Mutating a nanobody against a Eubacteriaceae cAMP-binding protein

The target was a cAMP-binding protein from Eubacteriaceae, possibly one domain of it: MVIREKHNACEECGFCTSSIPLLDGIPQEERREMLKSSPHLDMSEGDFLFYEGENVNTIWIIRKGTVKLTRSDIDGREQIVGIFSDSEAIWEGIFLKESVYPYSAVCMTDVSVCAVSMENFSRVLSDPRTARSIITLLSQKLHDANTRNILLATKSPAAKIAGLLVYHKERSRETHIALKLQDIAASLNLRPETVSRKLREFEKSGLITRAGKGKIDILDFEGLHGVYEAGRNEPSVGGEQNPKD

The starting nanobody, numbered sequentially like the target: QVQLQESGGGLVQAGGSLRLSCAASGRTFSIIIFGWFRQAPGKEREFVAAIDAVTGNTKYVDSVKGRFTISRDNSKNTVYLEMNSLKPEDTAVYYCGAARRRPPDVEDVEFYAYWGQGTQVTVSS

Structure prediction before any mutation:
Amino acid sequence: MVIREKHNACEECGFCTSSIPLLDGIPQEERREMLKSSPHLDMSEGDFLFYEGENVNTIWIIRKGTVKLTRSDIDGREQIVGIFSDSEAIWEGIFLKESVYPYSAVCMTDVSVCAVSMENFSRVLSDPRTARSIITLLSQKLHDANTRNILLATKSPAAKIAGLLVYHKERSRETHIALKLQDIAASLNLRPETVSRKLREFEKSGLITRAGKGKIDILDFEGLHGVYEAGRNEPSVGGEQNPKD
Amino acid sequence: QVQLQESGGGLVQAGGSLRLSCAASGRTFSIIIFGWFRQAPGKEREFVAAIDAVTGNTKYVDSVKGRFTISRDNSKNTVYLEMNSLKPEDTAVYYCGAARRRPPDVEDVEFYAYWGQGTQVTVSS
């Protein structure tokens, strides 16, 4: 461990006693000790938690802020494969033998994280109750990944955007969705102009409101969800001929 | 604000071993990466090895893989470079560097904000 002074951040901010889904099956005392013994990092927007190709040996638990998982191709185009925020953990490949990160993790805001080593975490895995909780959480993460795959297979831009907003609302405790236009476009493989136009249409229809600087509030959740479901069920139409340029 | 002091250099015969130490002091809690670099006379400073102070992940230049090991003593704020099977080509001044942010390329000297004074390693044939 770095000669970083252990401070009482968990006790002072209450993070070690808050709901952290990955840790919910672990007794409170063991959770507190694990988090207190783990390095705490404060990072700035644009900083990297890890780069593609680095060895996976750390569970990154976000105390505050937002992190995106990204890949760039040789042309520099960004694809976002996941977004993580308060109380969520980034633990891709942690249980796989000798895995490396297939993408980089970049701070979208200022971020505070706990860096829990697999060594520290493995001490609690010998308890079958803890292991069962982890299996349940892995099952939920698999479900979330399948939901995202269905979303990305949707052809309608309106349905894609609606689905992404619903997806993030369901995973967040916050009242607004803090996504920049470019990050929405990168998540859905859409042009930013298309995203901007559809968000304006949703706003005019009373489904959302925009506060600028990437803040989106959902005003009619059921209506927005309906846009997703309707577009997801649209058949591919061989006769569609005339989008006006 | 962060001071780095190398030690452990010296003269050794080819095939021999040395252990370099880098003692860190001051405000070391902000250091994310420690690196070892070396500089032979008339050449630019080149990367040897790095260790991530948070994750423990390591990286080595190809010419030292399998021969050199970077490690860190959590209790002493000290980074080590264990050099085995030394070759005359390893002769250089070895420098310890430290970075406060995770760089895109740990091999790039420009990302290291703090440096030690260096320790000479000489490998005779």

Every structure and binding outcome here was computed, and none was measured.

The first candidate carried P104V in the binder's CDR3, where Pro104 rested against target Tyr51. It ranked lower than the starting design, which remained the incumbent. No reliable pose emerged, so it is only an inference that proline's rigid ring suited the aromatic surface.

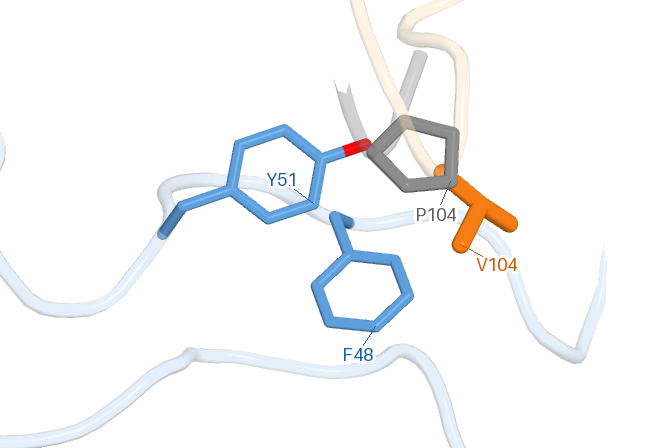
P104V beside target Phe48 and Tyr51, with the old side chain in gray, the new one in orange and target residues in blue. Throughout, dashed lines are the polar contacts of just the one model drawn; the description keeps to bonds found in a majority of the models.

S30R replaced a CDR1 serine that only grazed target Arg4. The mutation was predicted to be damaging and was dropped. The binding pose was uncertain, though a positive charge near another arginine could have been repulsive.

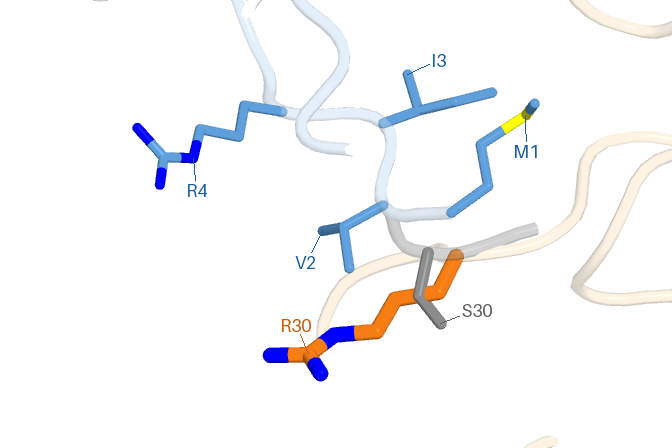
S30R with target Met1, Val2, Ile3 and Arg4.

P103G removed a CDR3 proline that lightly touched target Tyr51. This candidate ranked higher and became the incumbent. Gly103 merely brushed target Phe48 and Tyr51, but other contacts changed. Binder Arg102 gained a salt bridge to target Glu54 and packing on Trp60, while losing its Phe48 hydrogen bond and Leu49 packing. Binder Asn57 also bonded to Glu54, and binder Val54 left Trp60. Glycine's backbone freedom may have let the loop settle differently.

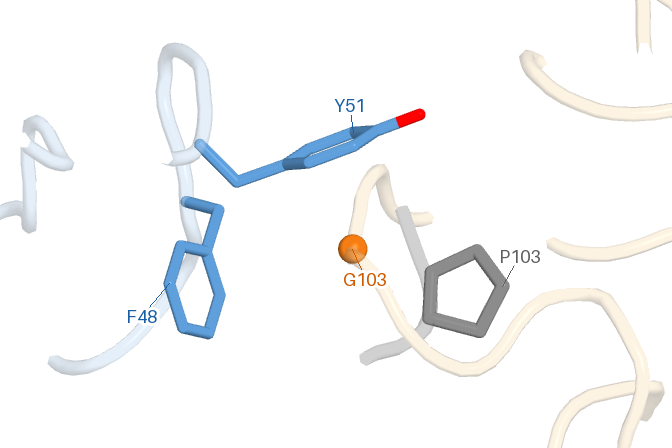
P103G with target Phe48 and Tyr51.

The next candidate combined N57H and P104V. In CDR2, binder Asn57 had hydrogen-bonded to target Glu54, Asn57 and the Asn55 backbone, while Pro104 lay against target Phe48 and Tyr51. The pair was expected to reduce affinity greatly and was discarded. No dependable pose was found. Histidine may have fitted the amide's bonding network poorly, but P104V had already ranked lower alone, so the blame could not be divided.

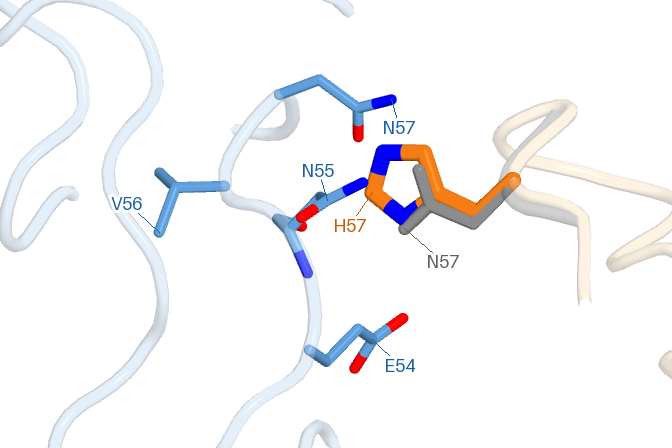
N57H, laid onto the earlier design's pose, with target Glu54, Asn55, Val56 and Asn57.

F29N and R102K came together. In CDR1, Phe29 skimmed target Val2 and Ile3; in CDR3, Arg102 bonded to the target's Leu49 backbone, paired with Glu54 and leaned on Trp60. The combination was predicted to be advantageous, and both mutations were carried forward. Asn29 made the same faint contacts. Lys102 kept the hydrogen bond and salt bridge but packed against Phe48, Leu49 and Tyr51 instead of Trp60. Neither mutation could be credited separately.

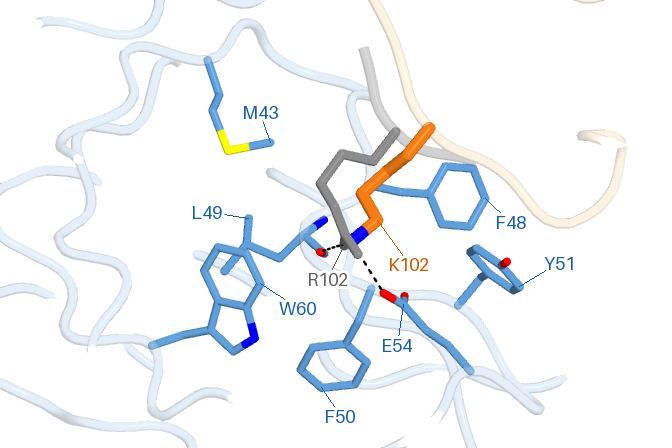
R102K with target Met43, Phe48, Leu49, Phe50, Tyr51, Glu54 and Trp60.

G103M added a side chain where the binder's glycine brushed target Tyr51. It was expected to hurt binding, so glycine stayed. Met103 found no lasting contact and probably restricted the backbone without offering anything in return.

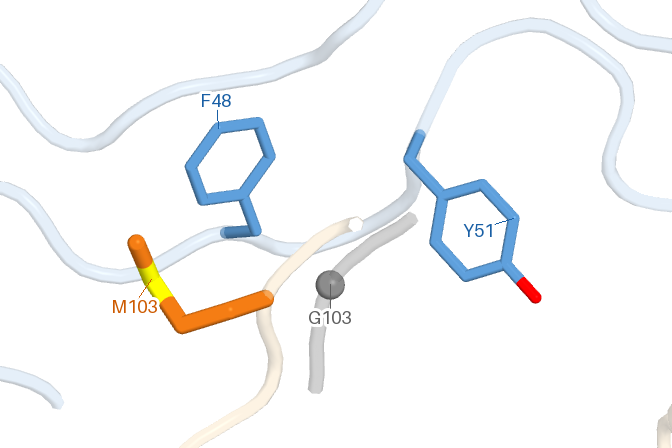
G103M with target Phe48 and Tyr51.

A53G trimmed a CDR2 alanine that had no stable contact with the target. The candidate ranked lower and was set aside. Gly53 made none either, leaving the result unexplained by contacts.

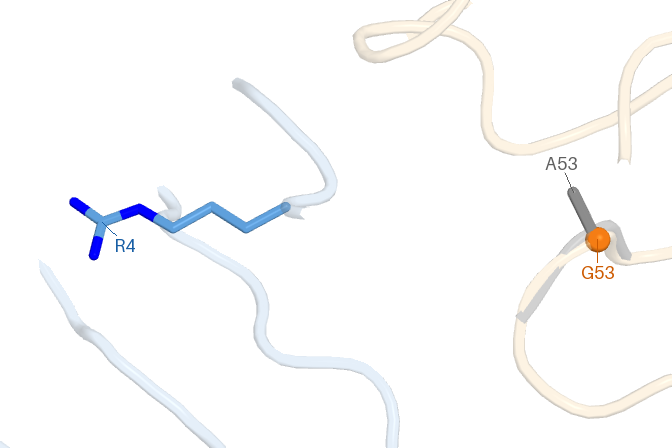
A53G with target Arg4.

T55H was paired with K102M. In CDR2, Thr55 packed against target Trp60 and bonded through its backbone to target Asn57; Lys102 held the Glu54 salt bridge, the Leu49 backbone bond and its nearby packing. Together the mutations were predicted to diminish binding sharply, and neither was kept. The complex could not be modelled with confidence. Methionine cannot supply lysine's charge or side-chain hydrogen bond, a plausible cause, although histidine's bulk may also have mattered.

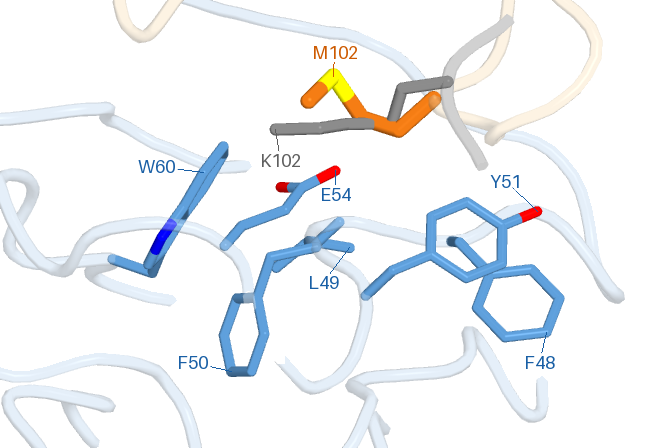
K102M with target Phe48, Leu49, Phe50, Tyr51, Glu54 and Trp60.

I32A shortened a CDR1 isoleucine that made no persistent target contact. It was expected to enhance affinity and joined the incumbent. Ala32 now packed against target Met1, suggesting that a smaller side chain let this loop approach the start of the target chain more closely.

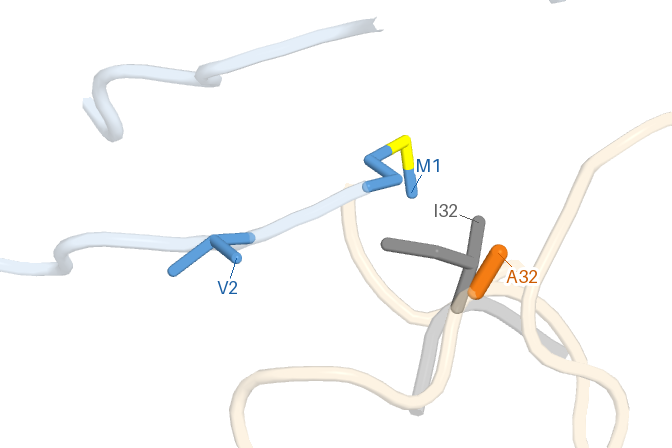
I32A with target Met1 and Val2.

A32T and R100M altered binder residues near target Met1, which Ala32 packed against and CDR3's Arg100 only grazed. This candidate ranked below the incumbent and was dropped. Thr32 preserved the packing, while Met100 had no consistent contact. Either threonine's branching or the lost charge could have been responsible.

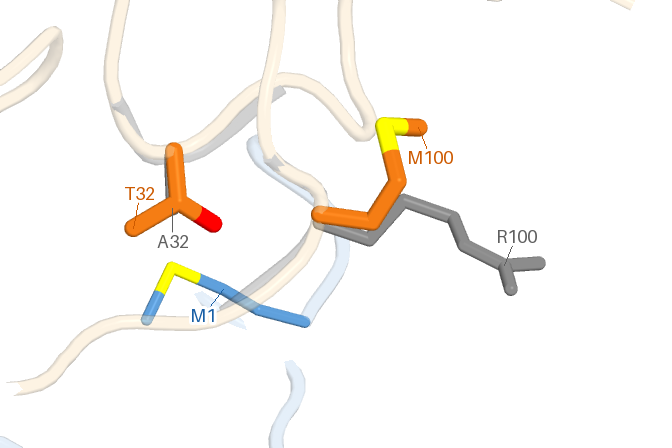
A32T and R100M with target Met1.

I31T made a CDR1 position polar where isoleucine had lightly touched target Ile3. It was predicted to be highly damaging, and isoleucine was retained. Thr31 grazed target Val2 and Ile3, but the pose moved. Binder Ala32 lost Met1, and Lys102 lost its bond and packing with Leu49. New contacts, including a salt bridge from binder Arg100 to target Asp47, apparently did not compensate. Ile31 may have helped hold the loop in shape.

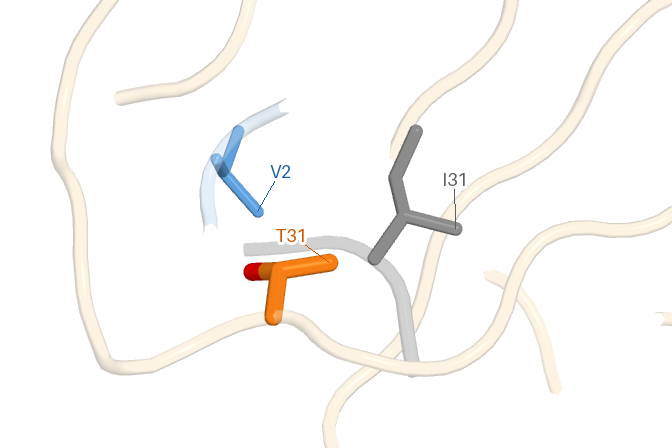
I31T with target Val2.

A32E and G103R introduced charges where binder Ala32 met target Met1 and Gly103 skimmed Tyr51. The candidate ranked far lower and was not kept. Glu32 only grazed target Ile3, and Arg103 found no stable partner. The binder shifted, losing Lys102's packing on Leu49, Val54's packing on Ile3, and a backbone hydrogen bond that Asn29 made with Ile3 in the incumbent. Both positions may have favored small residues, but their effects were not separated.

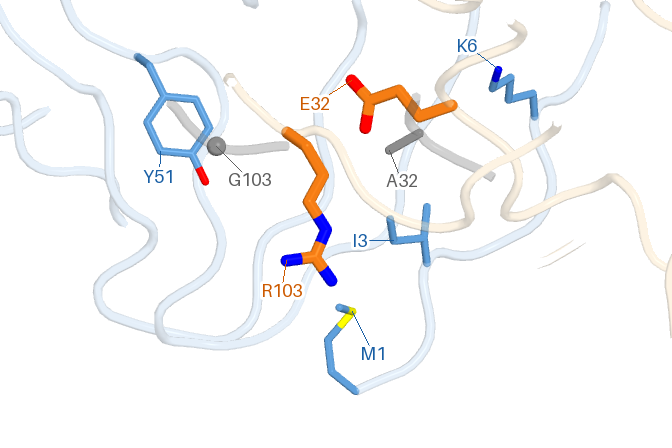
A32E and G103R with target Met1, Ile3, Lys6 and Tyr51.

G103E placed an acid at the binder glycine beside target Tyr51. Predicted binding diminished greatly, and the incumbent stood. Glu103 made only glancing contact with target Phe48 and Tyr51 in an altered pose. As with methionine, adding a side chain may have disfavored the shape the loop needed.

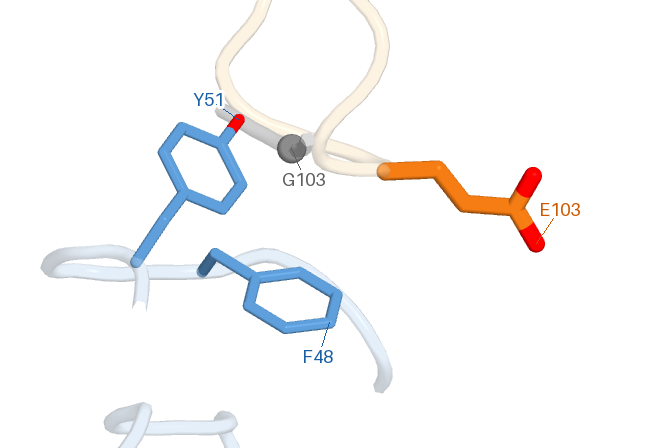
G103E, with the old binder laid onto the new pose, beside target Phe48 and Tyr51.

K102R restored arginine where the binder's lysine packed on target Leu49, bonded to its backbone and paired with Glu54. It was predicted to be tolerated, ranking about the same, and lysine stayed. Arg102 kept both polar interactions but packed against target Met1 and Trp60, and binder Val54 also reached Trp60. A long, positive side chain seemed to matter more than its identity. This hinted that F29N had driven the earlier joint gain, although the background had since changed.

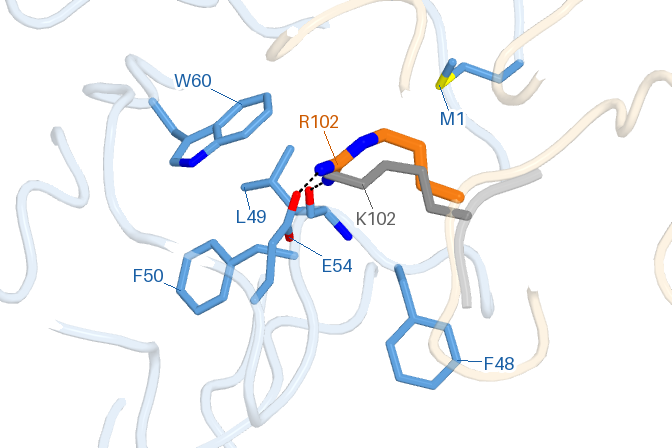
K102R with target Met1, Phe48, Leu49, Phe50, Glu54 and Trp60.

G103F offered an aromatic ring where binder Gly103 brushed target Tyr51. It was expected to hurt binding severely and was discarded. Phe103 still hardly touched the tyrosine, and the candidate lost ground despite a new salt bridge between binder Arg101 and target Asp47. Hydrophobic, acidic and aromatic replacements had all ranked lower, pointing to a need for glycine's small size or flexibility.

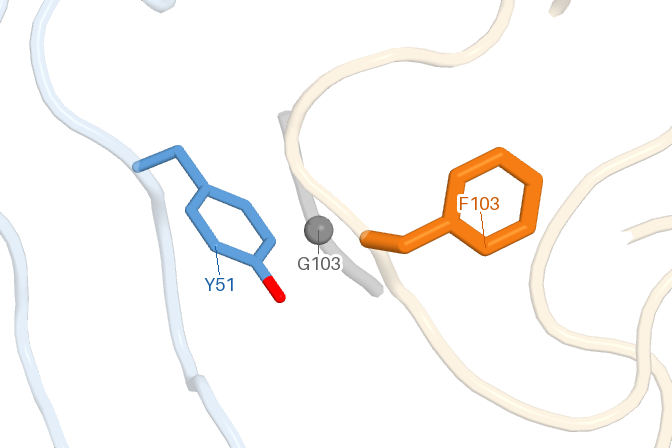
G103F with target Tyr51.

N29F was combined with D108S. Binder Asn29 shared a backbone hydrogen bond with target Ile3, whereas Asp108 in CDR3 had no regular target contact. The candidate ranked much lower, leaving the incumbent unchanged. Phe29 packed against target Asp42 in a displaced pose, and Ser108 stayed out of contact. Binder Ala32 lost Met1, Val54 traded Ile3 for Trp60, and Lys102 lost its Leu49 bond, while Arg100 and Arg101 gained contacts with Asp47 and Phe48, respectively. This was consistent with a preference for asparagine at position 29, but D108S could also have contributed.

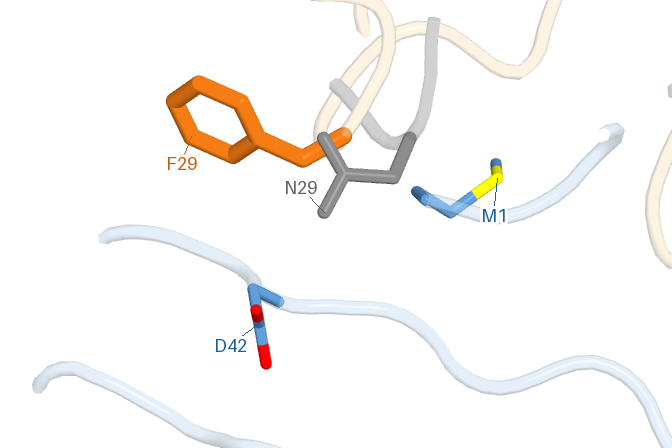
N29F, with the old binder laid onto the new pose, beside target Met1 and Asp42.

The best design carried F29N, I32A, R102K and P103G, and it ranked far higher than the start, with a confidently predicted interface: QVQLQESGGGLVQAGGSLRLSCAASGRTNSIAIFGWFRQAPGKEREFVAAIDAVTGNTKYVDSVKGRFTISRDNSKNTVYLEMNSLKPEDTAVYYCGAARRKGPDVEDVEFYAYWGQGTQVTVSS

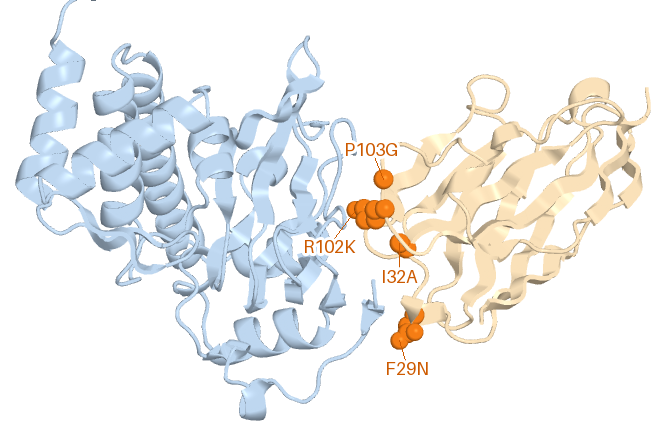
The final complex, with the target in pale blue, the binder in pale orange and side chains that differ from the start as orange spheres.

The predictions favored a binder that engaged both the start of the target chain and the loop from Phe48 to Asn57. In CDR1, that meant a small Ala32 against target Met1, Asn29 pairing its backbone with the strand at Ile3, and a hydrophobic Ile31 despite its slight contact. In CDR2, Val54 covered target Ile3 and Leu41, Thr55 rested on Trp60, and the amide of binder Asn57 bonded to target Glu54, Asn55 and Asn57; these roles were modelled but never tested singly. Binder Asp52 lay near the like-charged Glu54, a possible liability left unexplored.

In CDR3, the predictions favored lysine or arginine at position 102 to reach target Glu54 and the Leu49 backbone, followed by glycine at 103 and proline at 104 against Tyr51. They disfavored every side chain tried at 103, arginine at 30, threonine at 31 and glycine at 53. New salt bridges to target Asp47 appeared only in lower-ranked candidates, so extra contacts alone did not mark a better design.